# Reading a nanobody interface with a RelE/StbE toxin

The target is an addiction module toxin of the RelE/StbE family from Caldicellulosiruptor, possibly one domain of the full protein. The site spans a strand near its N-terminus, the flanking loops and the helices that follow.

Target sequence: MGTSDKFNIILSKSAYKYLQRLPQNIRKRIATIIEEELSQDPFSSSKIKPLHGKLEGFYRYKESDLRIIYKVEKEQLTVYIYEIGPRGDIYKK

Starting binder, a 115-residue nanobody: QLQLVESGGGLVQAGGSMRLSCAASRNIAGYDMGWHRQAPGKQRELVAKIFLEAPTYADSVKGRFTISRDNTKNTVYLQMNSLKVEDTAVYYCAARDYYNGRLYWGQGTQVTVSS

Structure prediction before any mutation:
């Protein structure tokens, strides 16, 4: 039942542009995380924390020095990737 | 509008190989590209997709099928090896816009695997 109900992925333009600036091996690692982890379970990994304040309702996935900031629309089974970037830059918004 | 045209389908004996191609009418860099299939009386199912540079496969085809994309030719491929009778289906190319999620389909190409 659950394997056919994976989450669709939507990328913001800024997240896509950031990915294109990364070395190919890092881009592949992030893409794999999105497809194999977040699309299947955007909630349970120890690398995931909910965000608060200005980013209330968003989550972040921590991978080395990078963060993936995203929101989950459960009714539409969609993970919206809002931003990808280094730790410091992400939170200054 | 993005248009997708599949080619390469046909009849093949079990154990054989076949390569499907999907030509897109415009740049595919902004799209999640994939292959789906529909056997008679069954629901259309995902076979393989390639998100950026990360391929994902249905369990039933892992180790036998390989998806690849060539953005310079706006083309996506599905290499199918060690074909089985249960792989018989109409195979559809699909593209999902990364930004708005809109899904585009090709017309489909028949793959028939005979024992």
């Amino acid at each position: 039942m659950g394997t056919s109900d994976k989450f669709n992925i939507i990328l913001s333009k800024s997240a896509y542009k950031y990915l294109q600036r990364l070395p190919q091996n890092i881009r592949k690692r992030i893409a794999t995380i999105i497809e194999e982890e977040l699309s299947q379970d955007p909630f349970s990994s120890s690398k995931i924390k909910p965000l608060h304040g200005k980013l209330e309702g968003f989550y972040r996935y921590k991978e080395s020095d990078l963060r993936i900031i995203y929101k989950v629309e459960k009714e539409q089974l969609t993970v919206y990737i809002y931003e990808i970037g280094p730790r410091g830059d992400i939170y200054k918004k | 509008q993005l248009q997708l045209v599949e080619s390469g389908g046909g009849l093949v004996q079990a154990g054989g190989s076949m390569r499907l191609s999907c030509a897109a009418s415009r740049n595919i860099a902004g799209y999640d590209m994939g292959w789906h299939r529909q056997a008679p009386g069954k629901q259309r199912e995902l076979v393989a997709k390639i998100f950026l540079e990360a391929p994902t496969y249905a369990d039933s085809v892992k180790g036998r099928f390989t998806i690849s994309r060539d953005n310079t030719k706006n083309t996506v491929y599905l290499q199918m090896n060690s074909l089985k009778v249960e792989d018989t289906a109409v195979y559809y190319c699909a593209a999902r816009d990364y930004y708005n999620g809109r899904l585009y389909w090709g017309q489909g190409t028949q793959v028939t695997v005979s024992s």

Numbering runs sequentially along each chain, without an antibody scheme. Every structure and binding outcome here is computed rather than measured. Each variant is compared with the parent sequence, meaning the best design so far.

## 1. F51→R

Binder F51, in CDR2, rests against target I9, L11, A31, I34 and E35. Would we expect the F51→R variant to bind less well than the parent sequence?

Result: Yes, far weaker binding is predicted, and F51 stays. No reliable arrangement of the complex emerges. This largely hydrophobic patch probably cannot accommodate a buried charge.

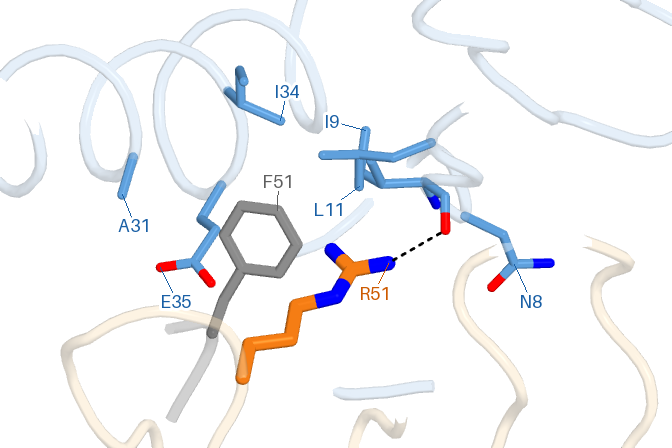
F51→R near target I9, L11, I34 and E35, with the old side chain gray, the new one orange and target residues blue. These views use one predicted model apiece and draw its polar contacts as dashes; the discussion ignores those that don't recur across predictions.

## 2. L52→F

Next in CDR2, L52 touches target Y16 and A31. If L52→F goes into the binder, is the complex more or less stable?

Result: Much more stable, by prediction, and the substitution is carried forward. F52 meets target L11, Y16, L19 and R27. The larger ring plausibly fills the space between strand and helices better than leucine does.

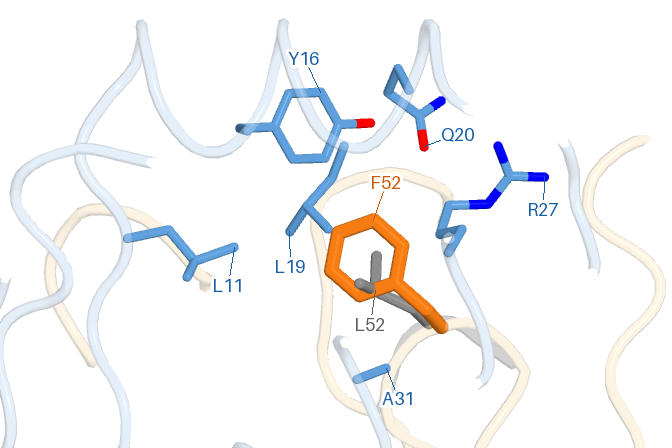
L52→F among target L11, Y16, L19, R27 and A31.

## 3. Y99→D

In CDR3, Y99 lies against target S12, K13 and Y16. What does Y99→D do to the interaction?

Result: It is predicted to loosen it, so the parent sequence stands. D99 only grazes target I10, L11 and K13. Although an acid near lysine looks attractive, no salt bridge appears, and losing the ring's broad surface is the likely cost.

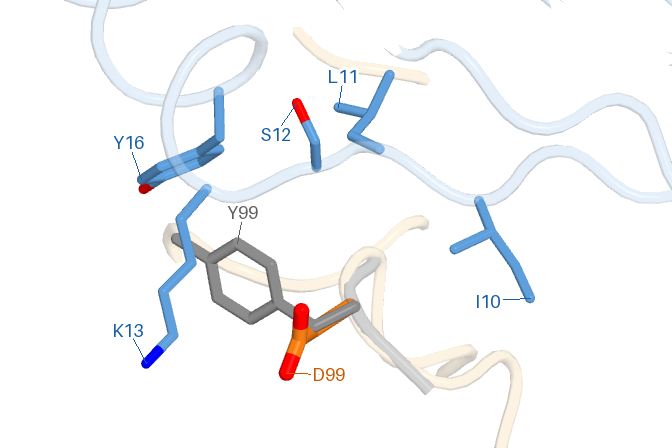
Y99→D beside target S12, K13 and Y16.

## 4. G30→P/G101→Q

G30 in CDR1 brushes target Y16, while G101 in CDR3 brushes target I10. Is G30→P/G101→Q harmful or helpful to the complex?

Result: Harmful, as modelled, and the pair is dropped. P30 remains marginal, while Q101 leans on target I10 and hydrogen-bonds to the backbone of target I9. These contacts do not explain the loss, and this variant alone cannot assign blame.

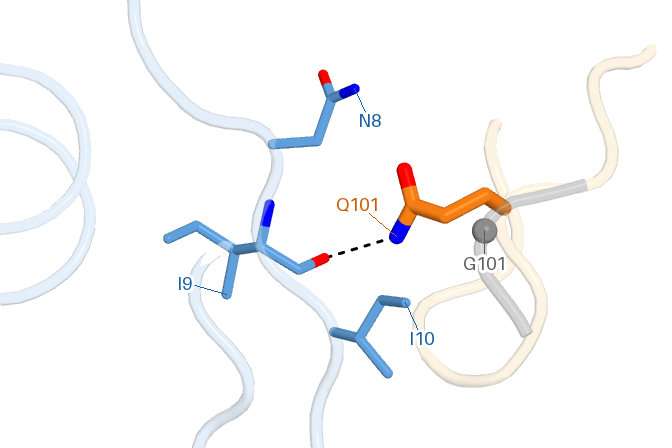
G101→Q beside target N8, I9 and I10.

## 5. G30→L/A54→T

Binder G30 scarcely reaches target Y16, and A54 in CDR2 sits against target A31 and T32. Does G30→L/A54→T make the binder less effective?

Result: Yes, far less effective in the prediction, and neither substitution is kept. L30 gains contact with target Y16, T54 retains only target T32, and binder E53 loses target Q24. A branched threonine may displace CDR2 from the helix, but the two effects are not separated.

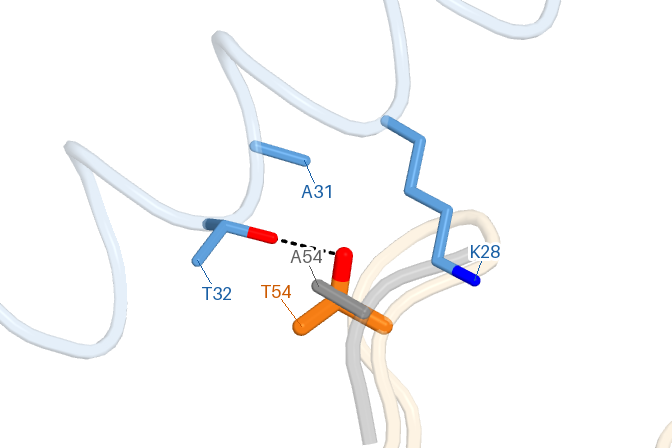
A54→T near target K28, A31 and T32.

## 6. G30→P

Now binder G30, with its faint contact to target Y16, changes alone. Is weaker binding predicted for G30→P?

Result: No, comparable binding is predicted, and the parent sequence is retained. P30 still skims target Y16, while binder A29 loses its backbone hydrogen bond to that residue at no evident cost. This points toward G101→Q as the trouble in variant 4.

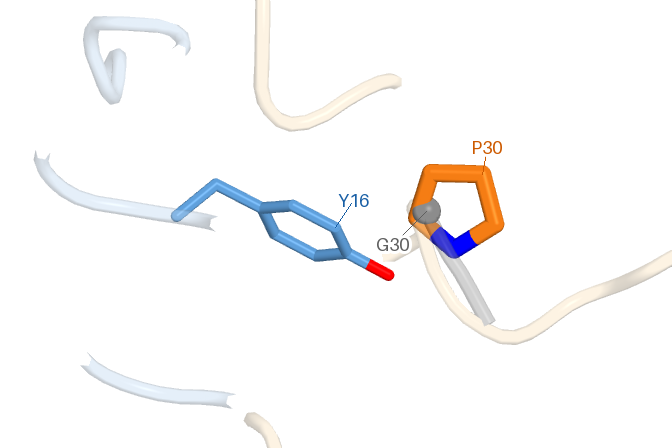
G30→P next to target Y16.

## 7. E53→Y

E53 in CDR2 forms a salt bridge with target R27 and lies along target Q24 and K28. With E53→Y, would the complex be more or less stable?

Result: Far less stable, by computation, so E53 remains. The binder can no longer be placed with confidence. Tyrosine cannot supply the negative charge that probably suits this basic stretch of helix.

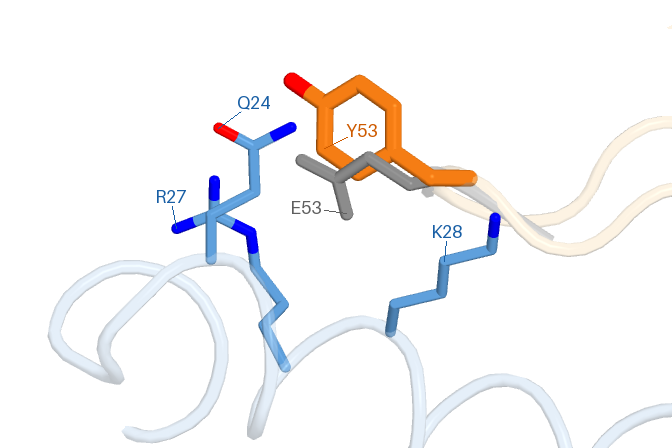
E53→Y near target Q24, R27 and K28.

## 8. K49→Q

K49 in CDR2 makes a salt bridge with target E35. What happens to the interaction with K49→Q?

Result: The modelled interaction loosens, and lysine stays. Q49 hydrogen-bonds to target K6, and binder T56 comes against target E35. These neutral contacts apparently fail to replace the charge pair.

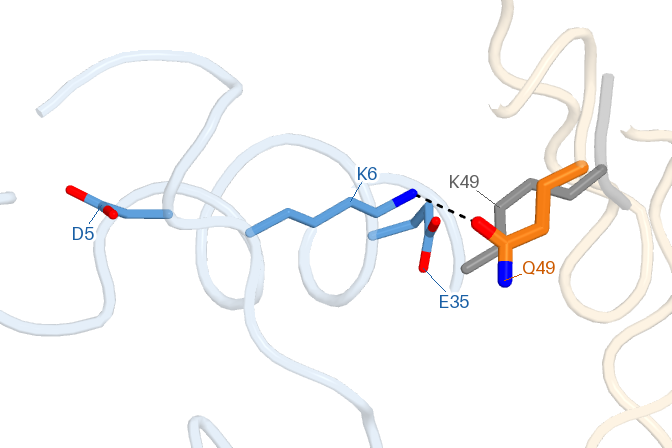
K49→Q with target D5, K6 and E35.

## 9. Y99→F

Binder Y99 covers target S12, K13 and Y16, and Y99→F removes only its hydroxyl. Is that harmful or helpful?

Result: Helpful, the prediction says, and F99 joins the parent sequence. Its partners are unchanged, so the contacts do not explain the gain. Taken with Y99→D, it suggests that the ring matters here, while the hydroxyl may be costly to strip of water.

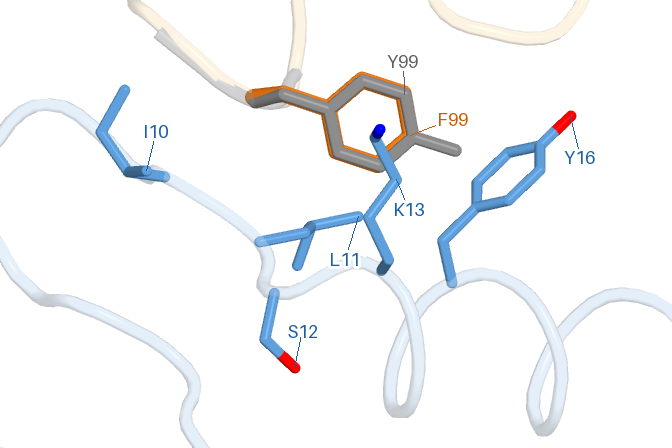
Y99→F alongside target S12, K13 and Y16.

## 10. G101→Q

Binder G101 makes only glancing contact with target I10. Does G101→Q, on its own, render the binder less effective?

Result: Yes, predicted binding is far weaker, and glycine is kept. Yet Q101 touches target N8 and I10 and hydrogen-bonds to the backbone of target I9. Glycine may permit a CDR3 shape that a side chain strains, a cost the contacts would not reveal.

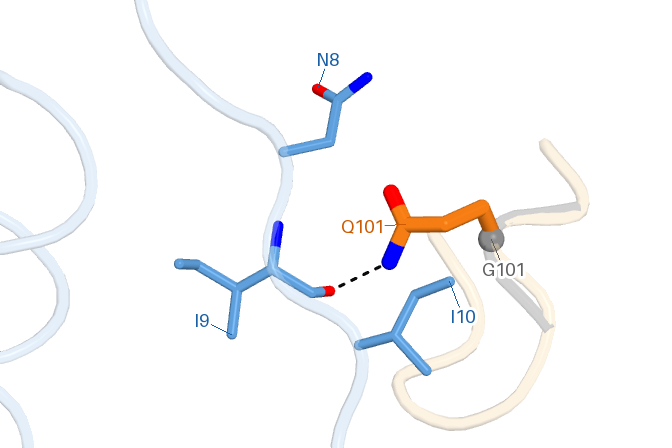
G101→Q along target N8, I9 and I10.

## 11. D32→T/N100→D

D32 in CDR1 touches target M1 and sits near target E35, another negative charge. N100 in CDR3 just reaches target I10. Would we expect D32→T/N100→D to bind less well than the parent sequence?

Result: No, better binding is expected, and both substitutions are carried forward. T32 lightly touches target E35, D100 stays peripheral at target I10, and the backbone hydrogen bond from binder A29 to target Y16 disappears. Relief of charge repulsion is a plausible reason, though neither substitution is tested alone.

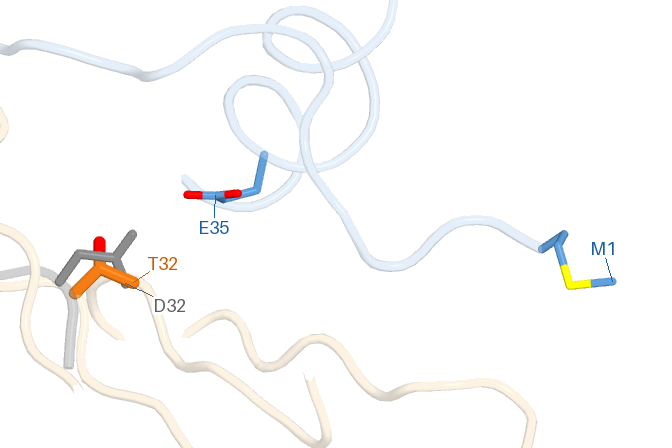
D32→T with target M1 and E35.

## 12. E53→T

Binder E53 pairs with target R27 and contacts target Q24 and K28. If E53→T goes in, does the complex gain or lose stability?

Result: It is predicted to lose a great deal, and the variant is discarded. T53 manages only a slight contact with target K28. Since both a large and a small neutral replacement fare badly, glutamate's charge and reach probably matter.

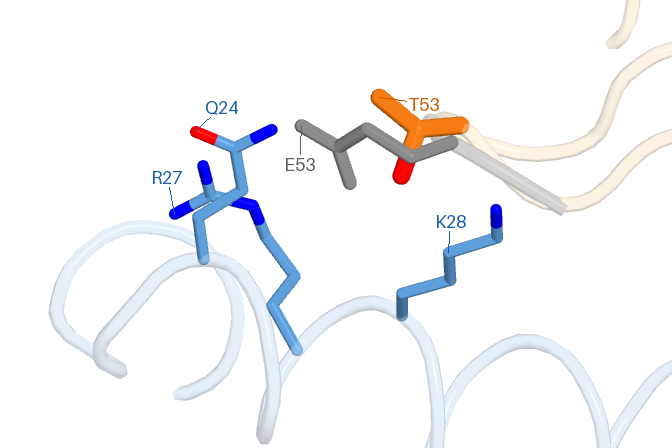
E53→T beside target Q24, R27 and K28.

## 13. G30→I

Back in CDR1, G30 hardly engages target Y16. What does G30→I do to the interaction?

Result: Nothing notable; the predicted interaction holds, and the parent sequence stands. I30 settles against target Y16 without evident benefit. This tolerance of bulk casts suspicion on A54→T in variant 5, although the residue at 30 and the parent sequence both differ.

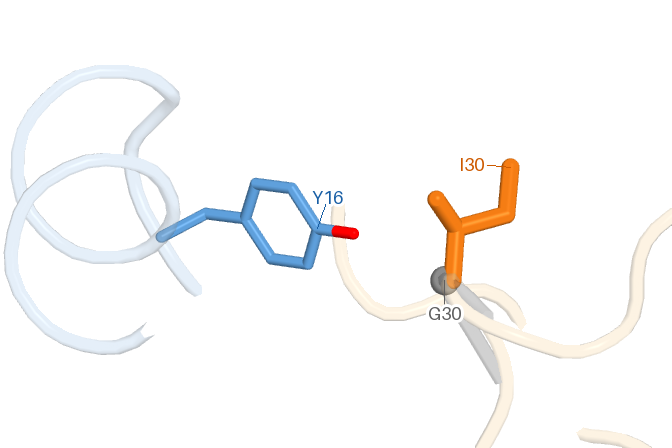
G30→I beside target Y16.

## 14. K49→N/F51→M

Binder K49 now forms salt bridges with target D5 and E35, while binder F51 nestles against target L11, A31, I34 and E35. Does K49→N/F51→M harm or help the complex?

Result: It harms the modelled complex, and neither substitution is adopted. M51 keeps the ring's partners, but N49 only skims target K6 and E35, and binder T56 picks up target E36. The lost salt bridges are a likely cause, consistent with K49→Q, though methionine may contribute.

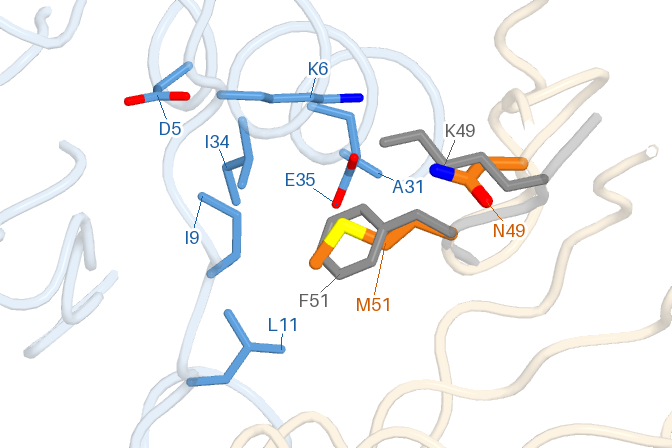
K49→N/F51→M near target D5, K6, L11, I34 and E35.

## 15. Y98→Q

Y98 in CDR3 contacts target L11 and Y16, and its backbone hydrogen-bonds to that of L11. Does Y98→Q leave the binder less effective?

Result: No, it is predicted to be about equally effective, and Y98 stays. Q98 loses target Y16 but preserves both the packing and the hydrogen bond with target L11. The backbone seems to matter more here than the ring.

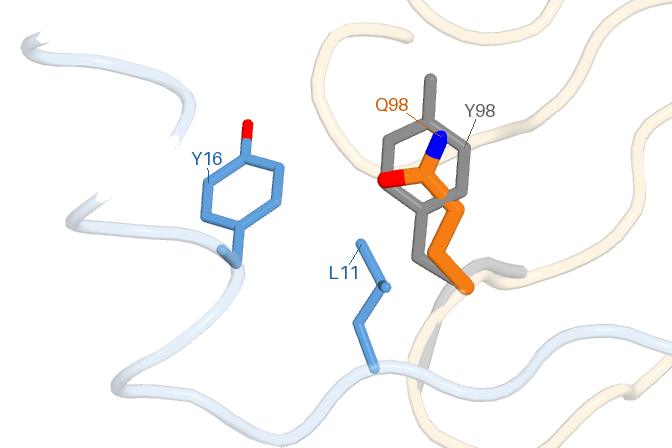
Y98→Q with target L11 and Y16.

## 16. A58→H

A58 in CDR2 has no consistent contact with the target. Is the A58→H variant expected to bind less well than the parent sequence?

Result: No, similar binding is expected, and the parent sequence is unchanged. H58 merely brushes target G2 and T3, probably too peripheral a contact to matter.

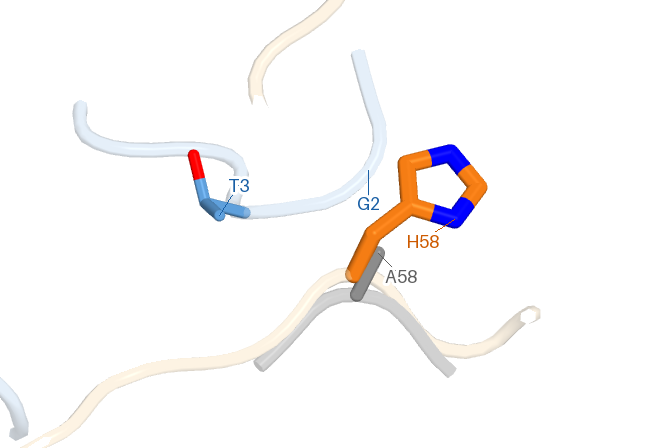
A58→H near target G2 and T3.

## 17. F51→Y/A54→Q

Binder F51 lies against target L11, A31, I34 and E35, and binder A54 against target A31 and T32. With F51→Y/A54→Q, is the complex more or less stable?

Result: Far less stable, as computed, and the pair is rejected. Y51 loses target L11, while Q54 loses target A31 and hydrogen-bonds to target T32 and E36. Binder T56 also hydrogen-bonds to target E36. Binder K49 presses against target E35, but loses its salt bridge to target D5 and nears the like charge of target K6. Added bulk and polarity may shift CDR2, though neither substitution can be singled out.

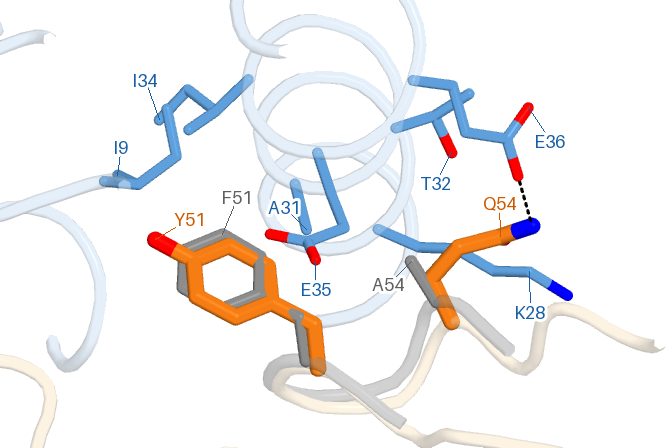
F51→Y/A54→Q among target A31, T32, I34, E35 and E36.

## What this target wants from a binder

The best design carries D32→T/L52→F/Y99→F/N100→D. It is predicted to bind far better than the starting nanobody, with a confidently modelled interface.

Final sequence: QLQLVESGGGLVQAGGSMRLSCAASRNIAGYTMGWHRQAPGKQRELVAKIFFEAPTYADSVKGRFTISRDNTKNTVYLQMNSLKVEDTAVYYCAARDYFDGRLYWGQGTQVTVSS

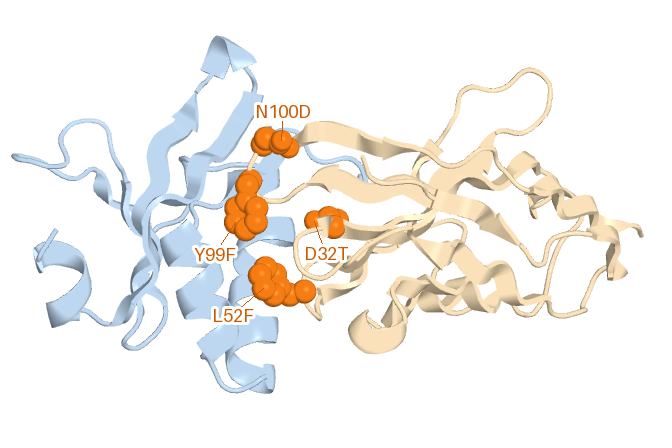
The final complex, with the target pale blue, the binder pale orange and side chains that differ from the start as orange spheres.

The predictions favor an aromatic core flanked by complementary charges. In CDR2, F51 and F52 cover the hydrophobic surface around target L11, L19, A31 and I34. Beside them, positive K49 pairs with target D5 and E35, and negative E53 with target R27. In CDR3, phenylalanine is preferred at 99, against target S12, K13 and Y16, while position 98 holds its backbone bond to target L11 with either tyrosine or glutamine.

They also favor glycine at binder position 101 and, less certainly because the evidence comes from paired substitutions, a small residue at 54 and a neutral one at 32. They disfavor putting charged residues in place of the rings at 51 and 99, or neutralizing 49 or 53. Added bulk at 30 or 58 brings no predicted gain, and new hydrogen bonds alone are no assurance of one.